User: A tryptophan sits among acidic residues and methionines on a helical face of the bacterial starvation-inducible DNA-binding protein. That protein is my target: MLDNTNRLCVDAIARALADTHMLYMKAHNFHWNVEGPQFQALHAMFEEQYTDLAEASDELAERIRALGAYAPGTSAEFAKLATVRETEGRLSATEMLSETVKDYETVAETLRAGIAQADDAGDDVTAGMLTDRLEWHDKAAWMMRAMLA

My starting binder is this nanobody: QVQLQESGGGLVQAGGSLRLSCAASGRTFSTRAMGWFRQAPGKEREFVAAVRRISGITYYADSVKGRFTISRDNAKNTVFLQMNSLKPEDTAVYYCAGIKFAVMLSLPLAWDYWGKGTQVTVSS

The two are predicted to dock like this:
């Protein structure tokens, strides 16, 4: 049975999952399409990132299941829940990096909101999972900012 | 929180093979990947190979693709580097490393835990 406290945690995880899936799709797109003198490094980096995002999506969805709820799993569901926006147009390598940094900052806000909800609920497992994702996104954003400097 | 211990280094003739081991202890579940870097005298530490803990996906530097194979034994928290067709330019100190969040595997700065290193010397 899903009580109100669990429902609010499930909603928070679902938003993180939707953003994580959106980022997965975008990193995949950038992996395919990046060009320029940094091609080899960026091609590898985006692959490493979408691989981690795929693993994270699985963990988030399975936590929703463990809380007794059905995980969102369609493109339409993710589009409704996500705060990360789809890429528009064709981007240069620098634009791909800049957009990814902004997206990771956007997801960090989704994650902070989810952590606060999980803390309020006393759901230490959910809070820990979302905190680990926040650390990942902060680390990735920092490293990509260094590449843009 | 994670301690890494390399073994298996030594002297080998060009064309030969060597297998490095890295035993991990502590909070090993917190690492998303383990891997190997190497550093030759006067050069920067460079990425060699990595393997993800959950998916098992592997990554290799171009200079070692086809010659080196990274693998792991999940039960023993041990990562291996099988090095075949060794060349004198493979001579280096090899470091085992662990990364909590695998965001950019080729950069040493991204890696959180490091072993003390083991010397590999390839004679011509």

How do they meet?

Expert: All structures and effects here are computed predictions, and real binding may differ. With each chain numbered sequentially, that tryptophan is target W136. The binder's CDR3 covers it and target M45 and M143, while arginines in CDR1 and CDR2 face acidic target residues, including D52 and E55. Each variant is compared with the baseline, the best design so far.

User: Is I54F + L107R predicted to bind the target more strongly?

Expert: No, it is predicted to bind far more weakly. Binder I54 only grazes target E59, while binder L107 rests against target M143. The variant cannot be placed reliably, so its contacts are unknown. A charge beside methionine may be unfavorable, but either mutation could be responsible.

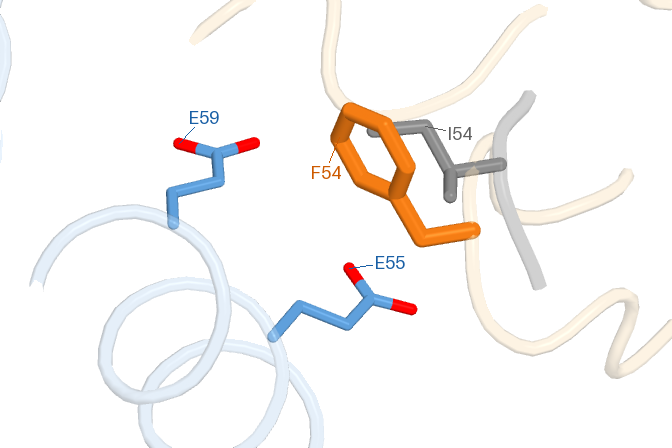
I54F near target E55 and E59, with the old side chain gray, the new one orange and target residues blue. Only one of the repeated predictions is pictured each time, with dashes for its possible hydrogen bonds; a bond that most other predictions lack is treated as absent in the text.

User: Does A102S + D112G improve binding?

Expert: No, it makes predicted binding much worse. Binder A102 lightly touches target E48, D52 and W136, and binder D112 forms a salt bridge with target K139. No dependable complex emerges. Glycine cannot make that bridge, though its effect is not separated from the serine's.

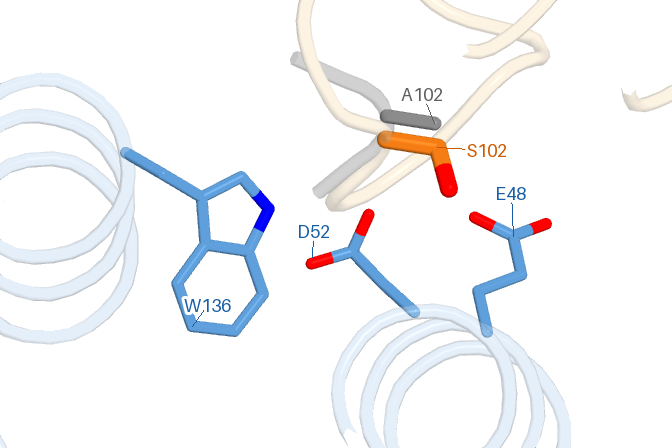
A102S beside target E48, D52 and W136.

User: Could you tell me whether R32V + I57N improves affinity?

Expert: No, predicted affinity drops. In CDR1, R32 forms salt bridges with target D52, E55 and E59, whereas CDR2's I57 just brushes target T51. The variant's placement is uncertain. Removing a positive charge from this acidic patch is a plausible cause.

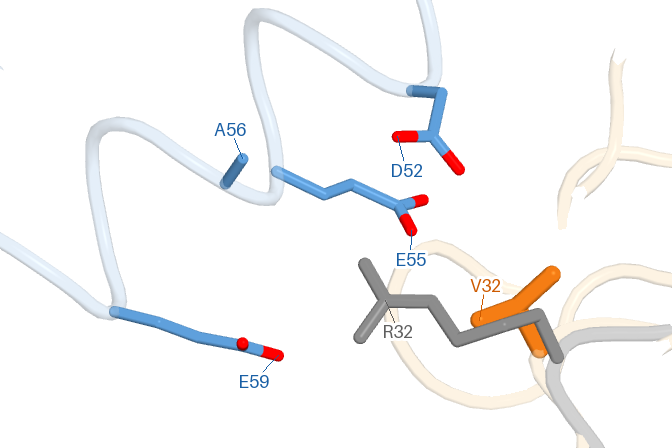
R32V with target D52, E55, A56 and E59.

User: Does F101L + L105Y leave affinity intact?

Expert: No, computed affinity falls sharply. In CDR3, F101 lies against target D132, E135 and W136, while L105 touches target E48 and hydrogen-bonds to it through the backbone. With no trustworthy arrangement for the variant, the contacts cannot explain the loss.

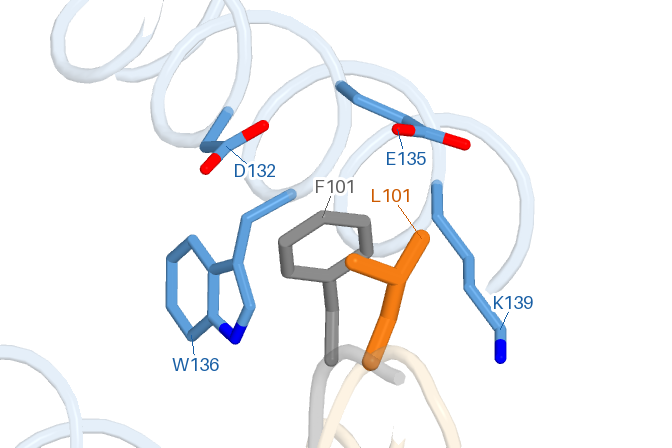
F101L with target D132, E135, W136 and K139.

User: Following I54R + F101V, how does the binder compare with the baseline?

Expert: It is predicted to bind better, and becomes the baseline. Where isoleucine hardly reached target E59, CDR2's R54 lies along the helix and forms salt bridges with target D58, E59 and E62. The smaller binder V101 loses target D132, keeps E135 and W136, and adds packing and a backbone hydrogen bond with K139. Either mutation, or both, could supply the gain.

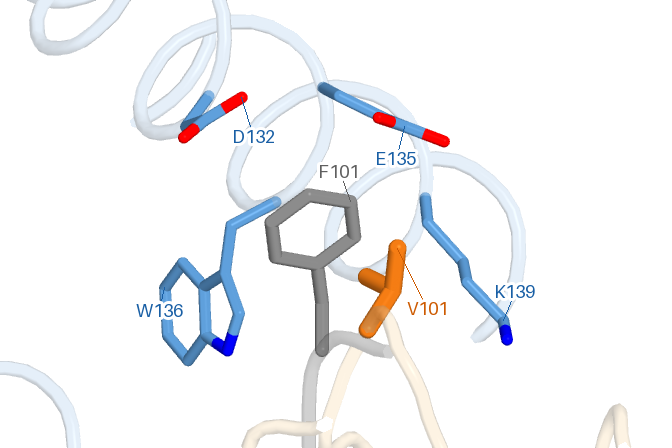
F101V with target D132, E135, W136 and K139.

User: Does R54I + A110G weaken or strengthen the association?

Expert: It weakens the modelled association. Isoleucine at binder position 54 gives up the bridges to target D58, E59 and E62. In CDR3, G110 keeps alanine's backbone hydrogen bond to target K139, although glycine may loosen the loop. This pair alone cannot show which change matters.

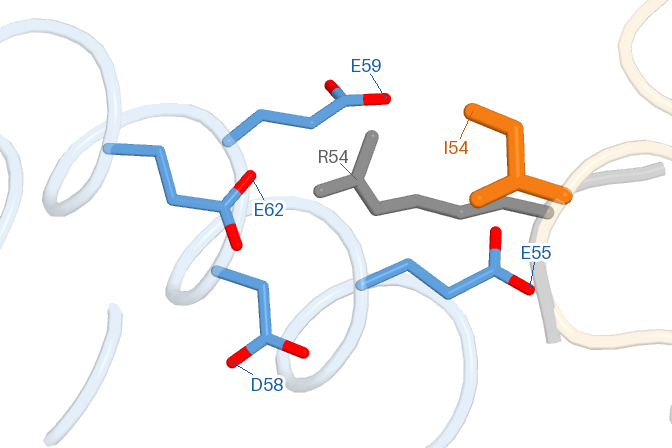
R54I with target E55, D58, E59 and E62.

User: Is R52Y + R54Y predicted to bind more strongly?

Expert: No, it is expected to bind far more weakly. Binder R52 pairs with target D52 and E55, and binder R54 with target D58, E59 and E62. The variant has no convincing placement. Bulky, neutral rings at both CDR2 positions probably suit this acidic stretch poorly.

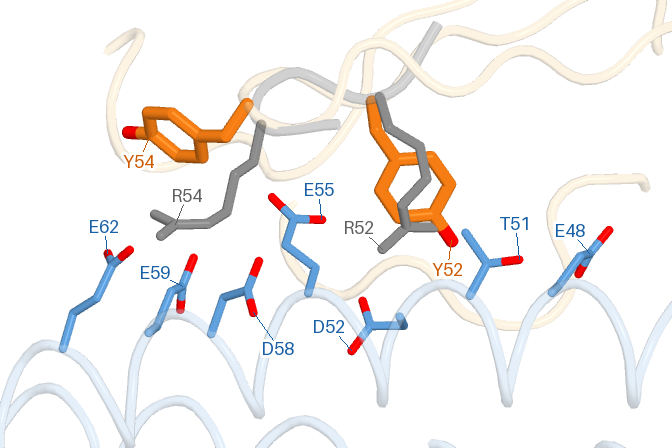
R52Y + R54Y with target E48, T51, D52, E55, D58, E59 and E62.

User: Does M104F improve binding?

Expert: Yes, predicted binding improves, and M104F joins the baseline. This CDR3 residue keeps its packing against target M45 and M143 and its backbone hydrogen bond to E48, and now reaches target M147. Binder V103 also gains contact with target E48. Methionines pack well around aromatic rings, so phenylalanine probably fills this hydrophobic patch better.

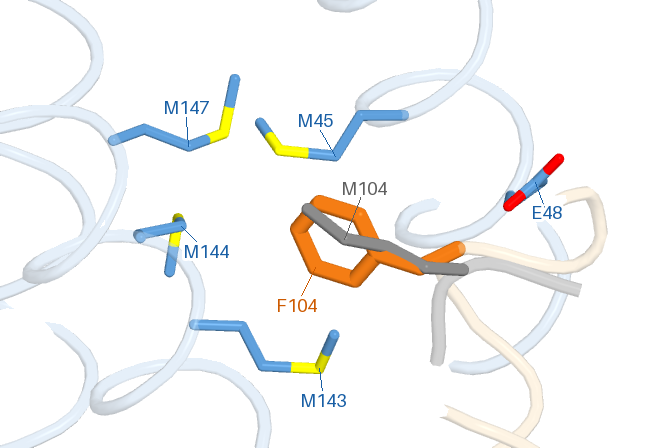
M104F with target M45, E48, M143, M144 and M147.

User: Can you say whether R52K improves affinity?

Expert: No, computed affinity drops. Binder K52 keeps the salt bridges to target D52 and E55, but loses arginine's packing on T51, D52 and E55 and its hydrogen bond to the target E48 backbone. Binder R32 also leaves its acidic partners for target D132. New contacts from binder V101 and V103 to target K139 do not compensate. Arginine's broad, hydrogen-bonding tip seems to matter beyond its charge.

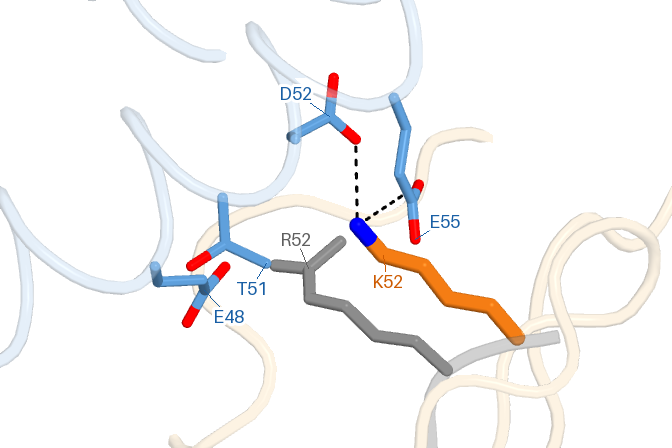
R52K with target E48, T51, D52 and E55.

User: Does V103T leave affinity intact?

Expert: Predicted affinity actually increases, so V103T is carried forward. In CDR3, valine sat against target E48, Q49 and W136. Threonine loses the tryptophan contact, still packs against Q49, and hydrogen-bonds to both E48 and Q49. Its shape resembles valine's, but its hydroxyl likely suits these polar neighbors better than a methyl does.

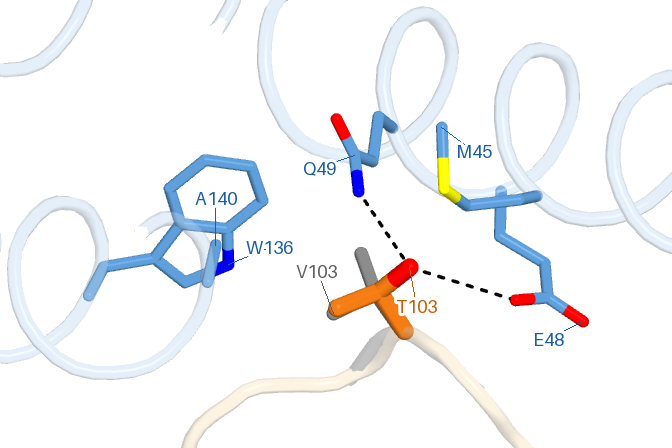
V103T with target M45, E48, Q49, W136 and A140.

User: Following L105F, how does binding compare with the baseline?

Expert: It is predicted to be comparable, and leucine stays. Binder F105 still touches target E48 but lacks the backbone hydrogen bond. Binder Y59 loses its contact with E48, while binder V101 gains one with target E135. These shifts may roughly cancel.

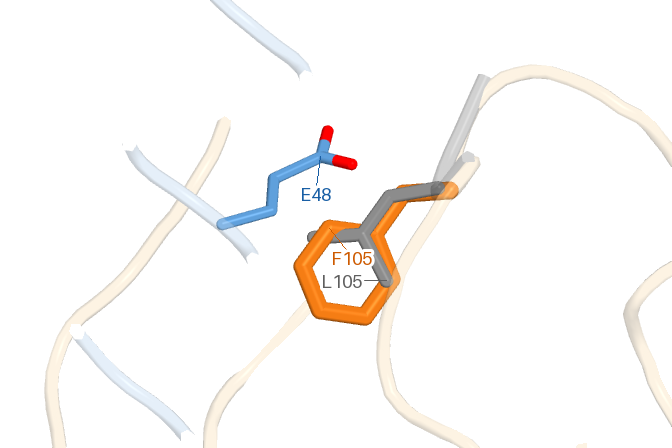
L105F beside target E48.

User: Does R32L weaken or strengthen the association?

Expert: It weakens the predicted association. Binder R32 bridged to target D52, E55 and E59, whereas leucine finds no stable contact. Binder R53 takes over E55 and E59, but binder R54 loses its bridge to E59, and binder T103 its hydrogen bond to target E48. This suggests that a neighboring arginine cannot fully replace R32.

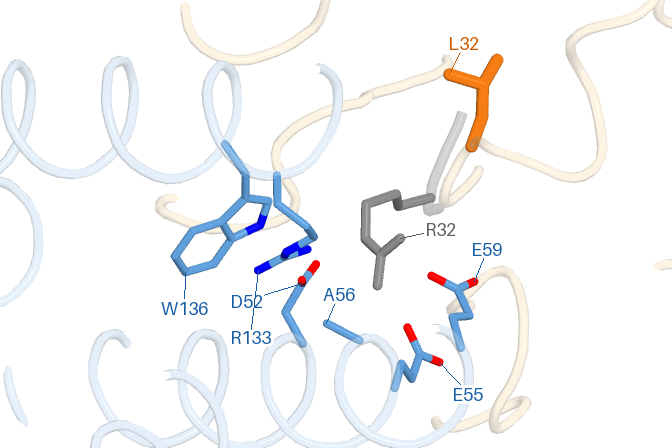
R32L with target D52, E55, A56, E59, R133 and W136.

User: Is R32Y + F104L predicted to bind more strongly?

Expert: No, predicted binding is far weaker. In the baseline, binder R32 holds the acidic patch, and binder F104 nestles among target M45, M143, M144 and M147. The variant's contacts cannot be established. Losing the charge and shrinking the hydrophobic side chain may both contribute.

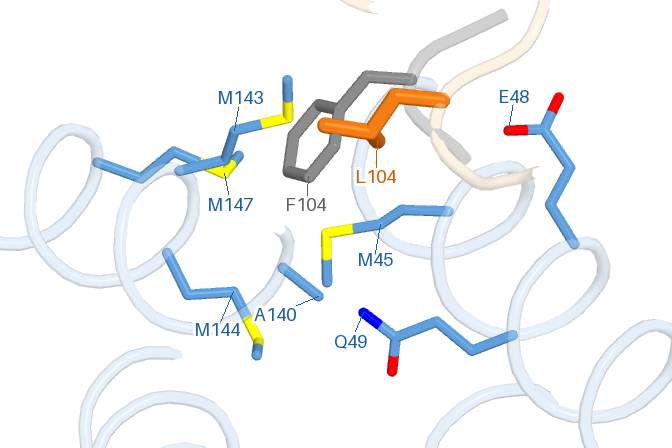
F104L with target M45, E48, Q49, A140, M143, M144 and M147.

User: Does R54Q + S55Y improve binding?

Expert: No, the prediction is roughly neutral, and the baseline stands. Binder Q54 loses the salt bridges and only leans on target E55. Binder Y55 loses serine's side-chain hydrogen bond to E55 but keeps the backbone one and the packing. It also packs against target A54 and hydrogen-bonds to that residue's backbone and to target D58. Either these gains offset the losses, or the bridges contribute little.

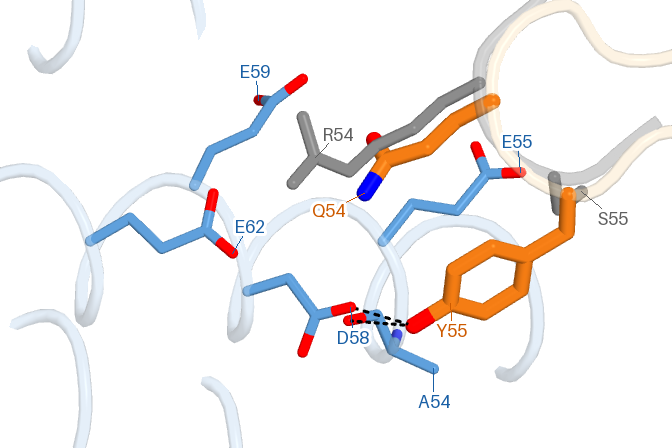
R54Q + S55Y with target A54, E55, D58, E59 and E62.

User: Could you tell me whether K100R improves affinity?

Expert: No, predicted affinity is steady, so lysine remains. Either side chain at this CDR3 position forms a salt bridge with target E135, and the variant adds a contact between binder V101 and E135. The two positive residues seem interchangeable here.

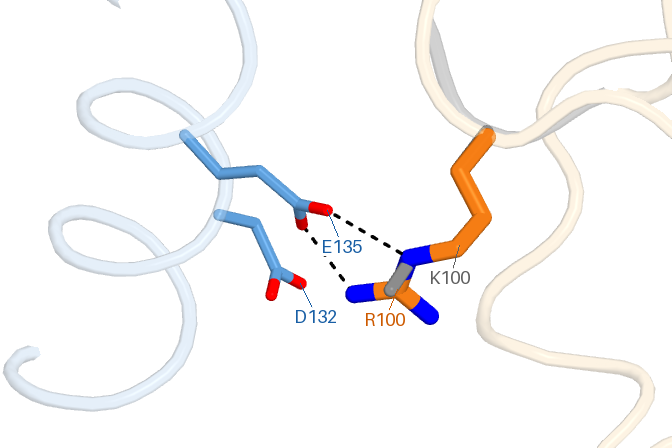
K100R with target D132 and E135.

User: Does R54I alone leave affinity intact?

Expert: Yes, computed affinity is intact, and the baseline is unchanged. Binder I54 rests on target E55 and E59 without arginine's bridges to D58, E59 and E62, so those appear dispensable in this design. That hints that F101V drove the earlier gain and A110G the earlier loss, but neither is tested alone, and the baseline has since changed.

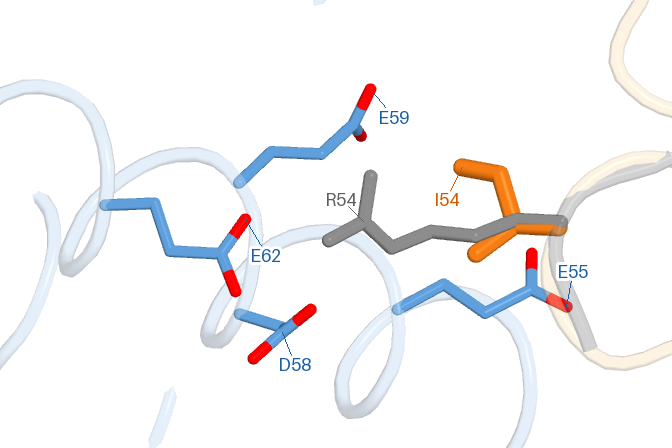
R54I beside target E55, D58, E59 and E62.

User: Which design comes out best, and what does this target want?

Expert: The best carries I54R + F101V + V103T + M104F and is predicted to bind far better than the start, with a confidently modelled interface. Its sequence is: QVQLQESGGGLVQAGGSLRLSCAASGRTFSTRAMGWFRQAPGKEREFVAAVRRRSGITYYADSVKGRFTISRDNAKNTVFLQMNSLKPEDTAVYYCAGIKVATFLSLPLAWDYWGKGTQVTVSS

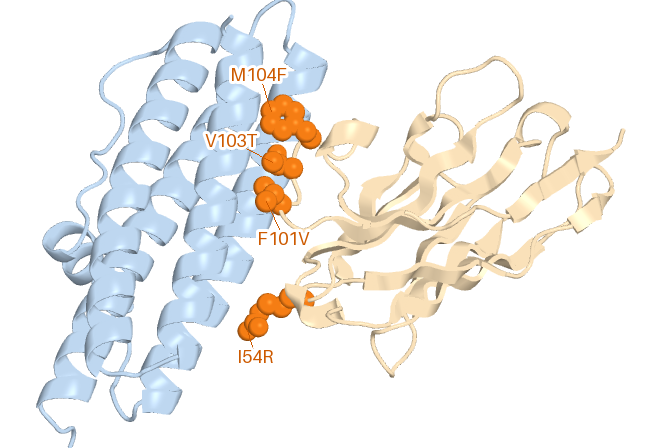
The final complex, with the target pale blue, the binder pale orange and side chains that differ from the start as orange spheres.

The predictions favor arginine at binder positions 32 and 52, facing the acidic patch of target D52, E55 and E59. In CDR3, they favor phenylalanine at 104 against the target's methionines, and a small hydrogen-bonding threonine at 103 beside target E48 and Q49. The best design also has binder V101 against target W136, and binder A110 and D112 engaging target K139, though the evidence for these comes only from paired mutations.

There is more freedom at binder position 54, which accepts arginine or isoleucine, at 100, which accepts lysine or arginine, and at 105, which accepts leucine or phenylalanine. The predictions argue against uncharged residues at 32 and against replacing binder R52, even with lysine. More tentatively, they discourage glycine at 110 or 112 and arginine at 107.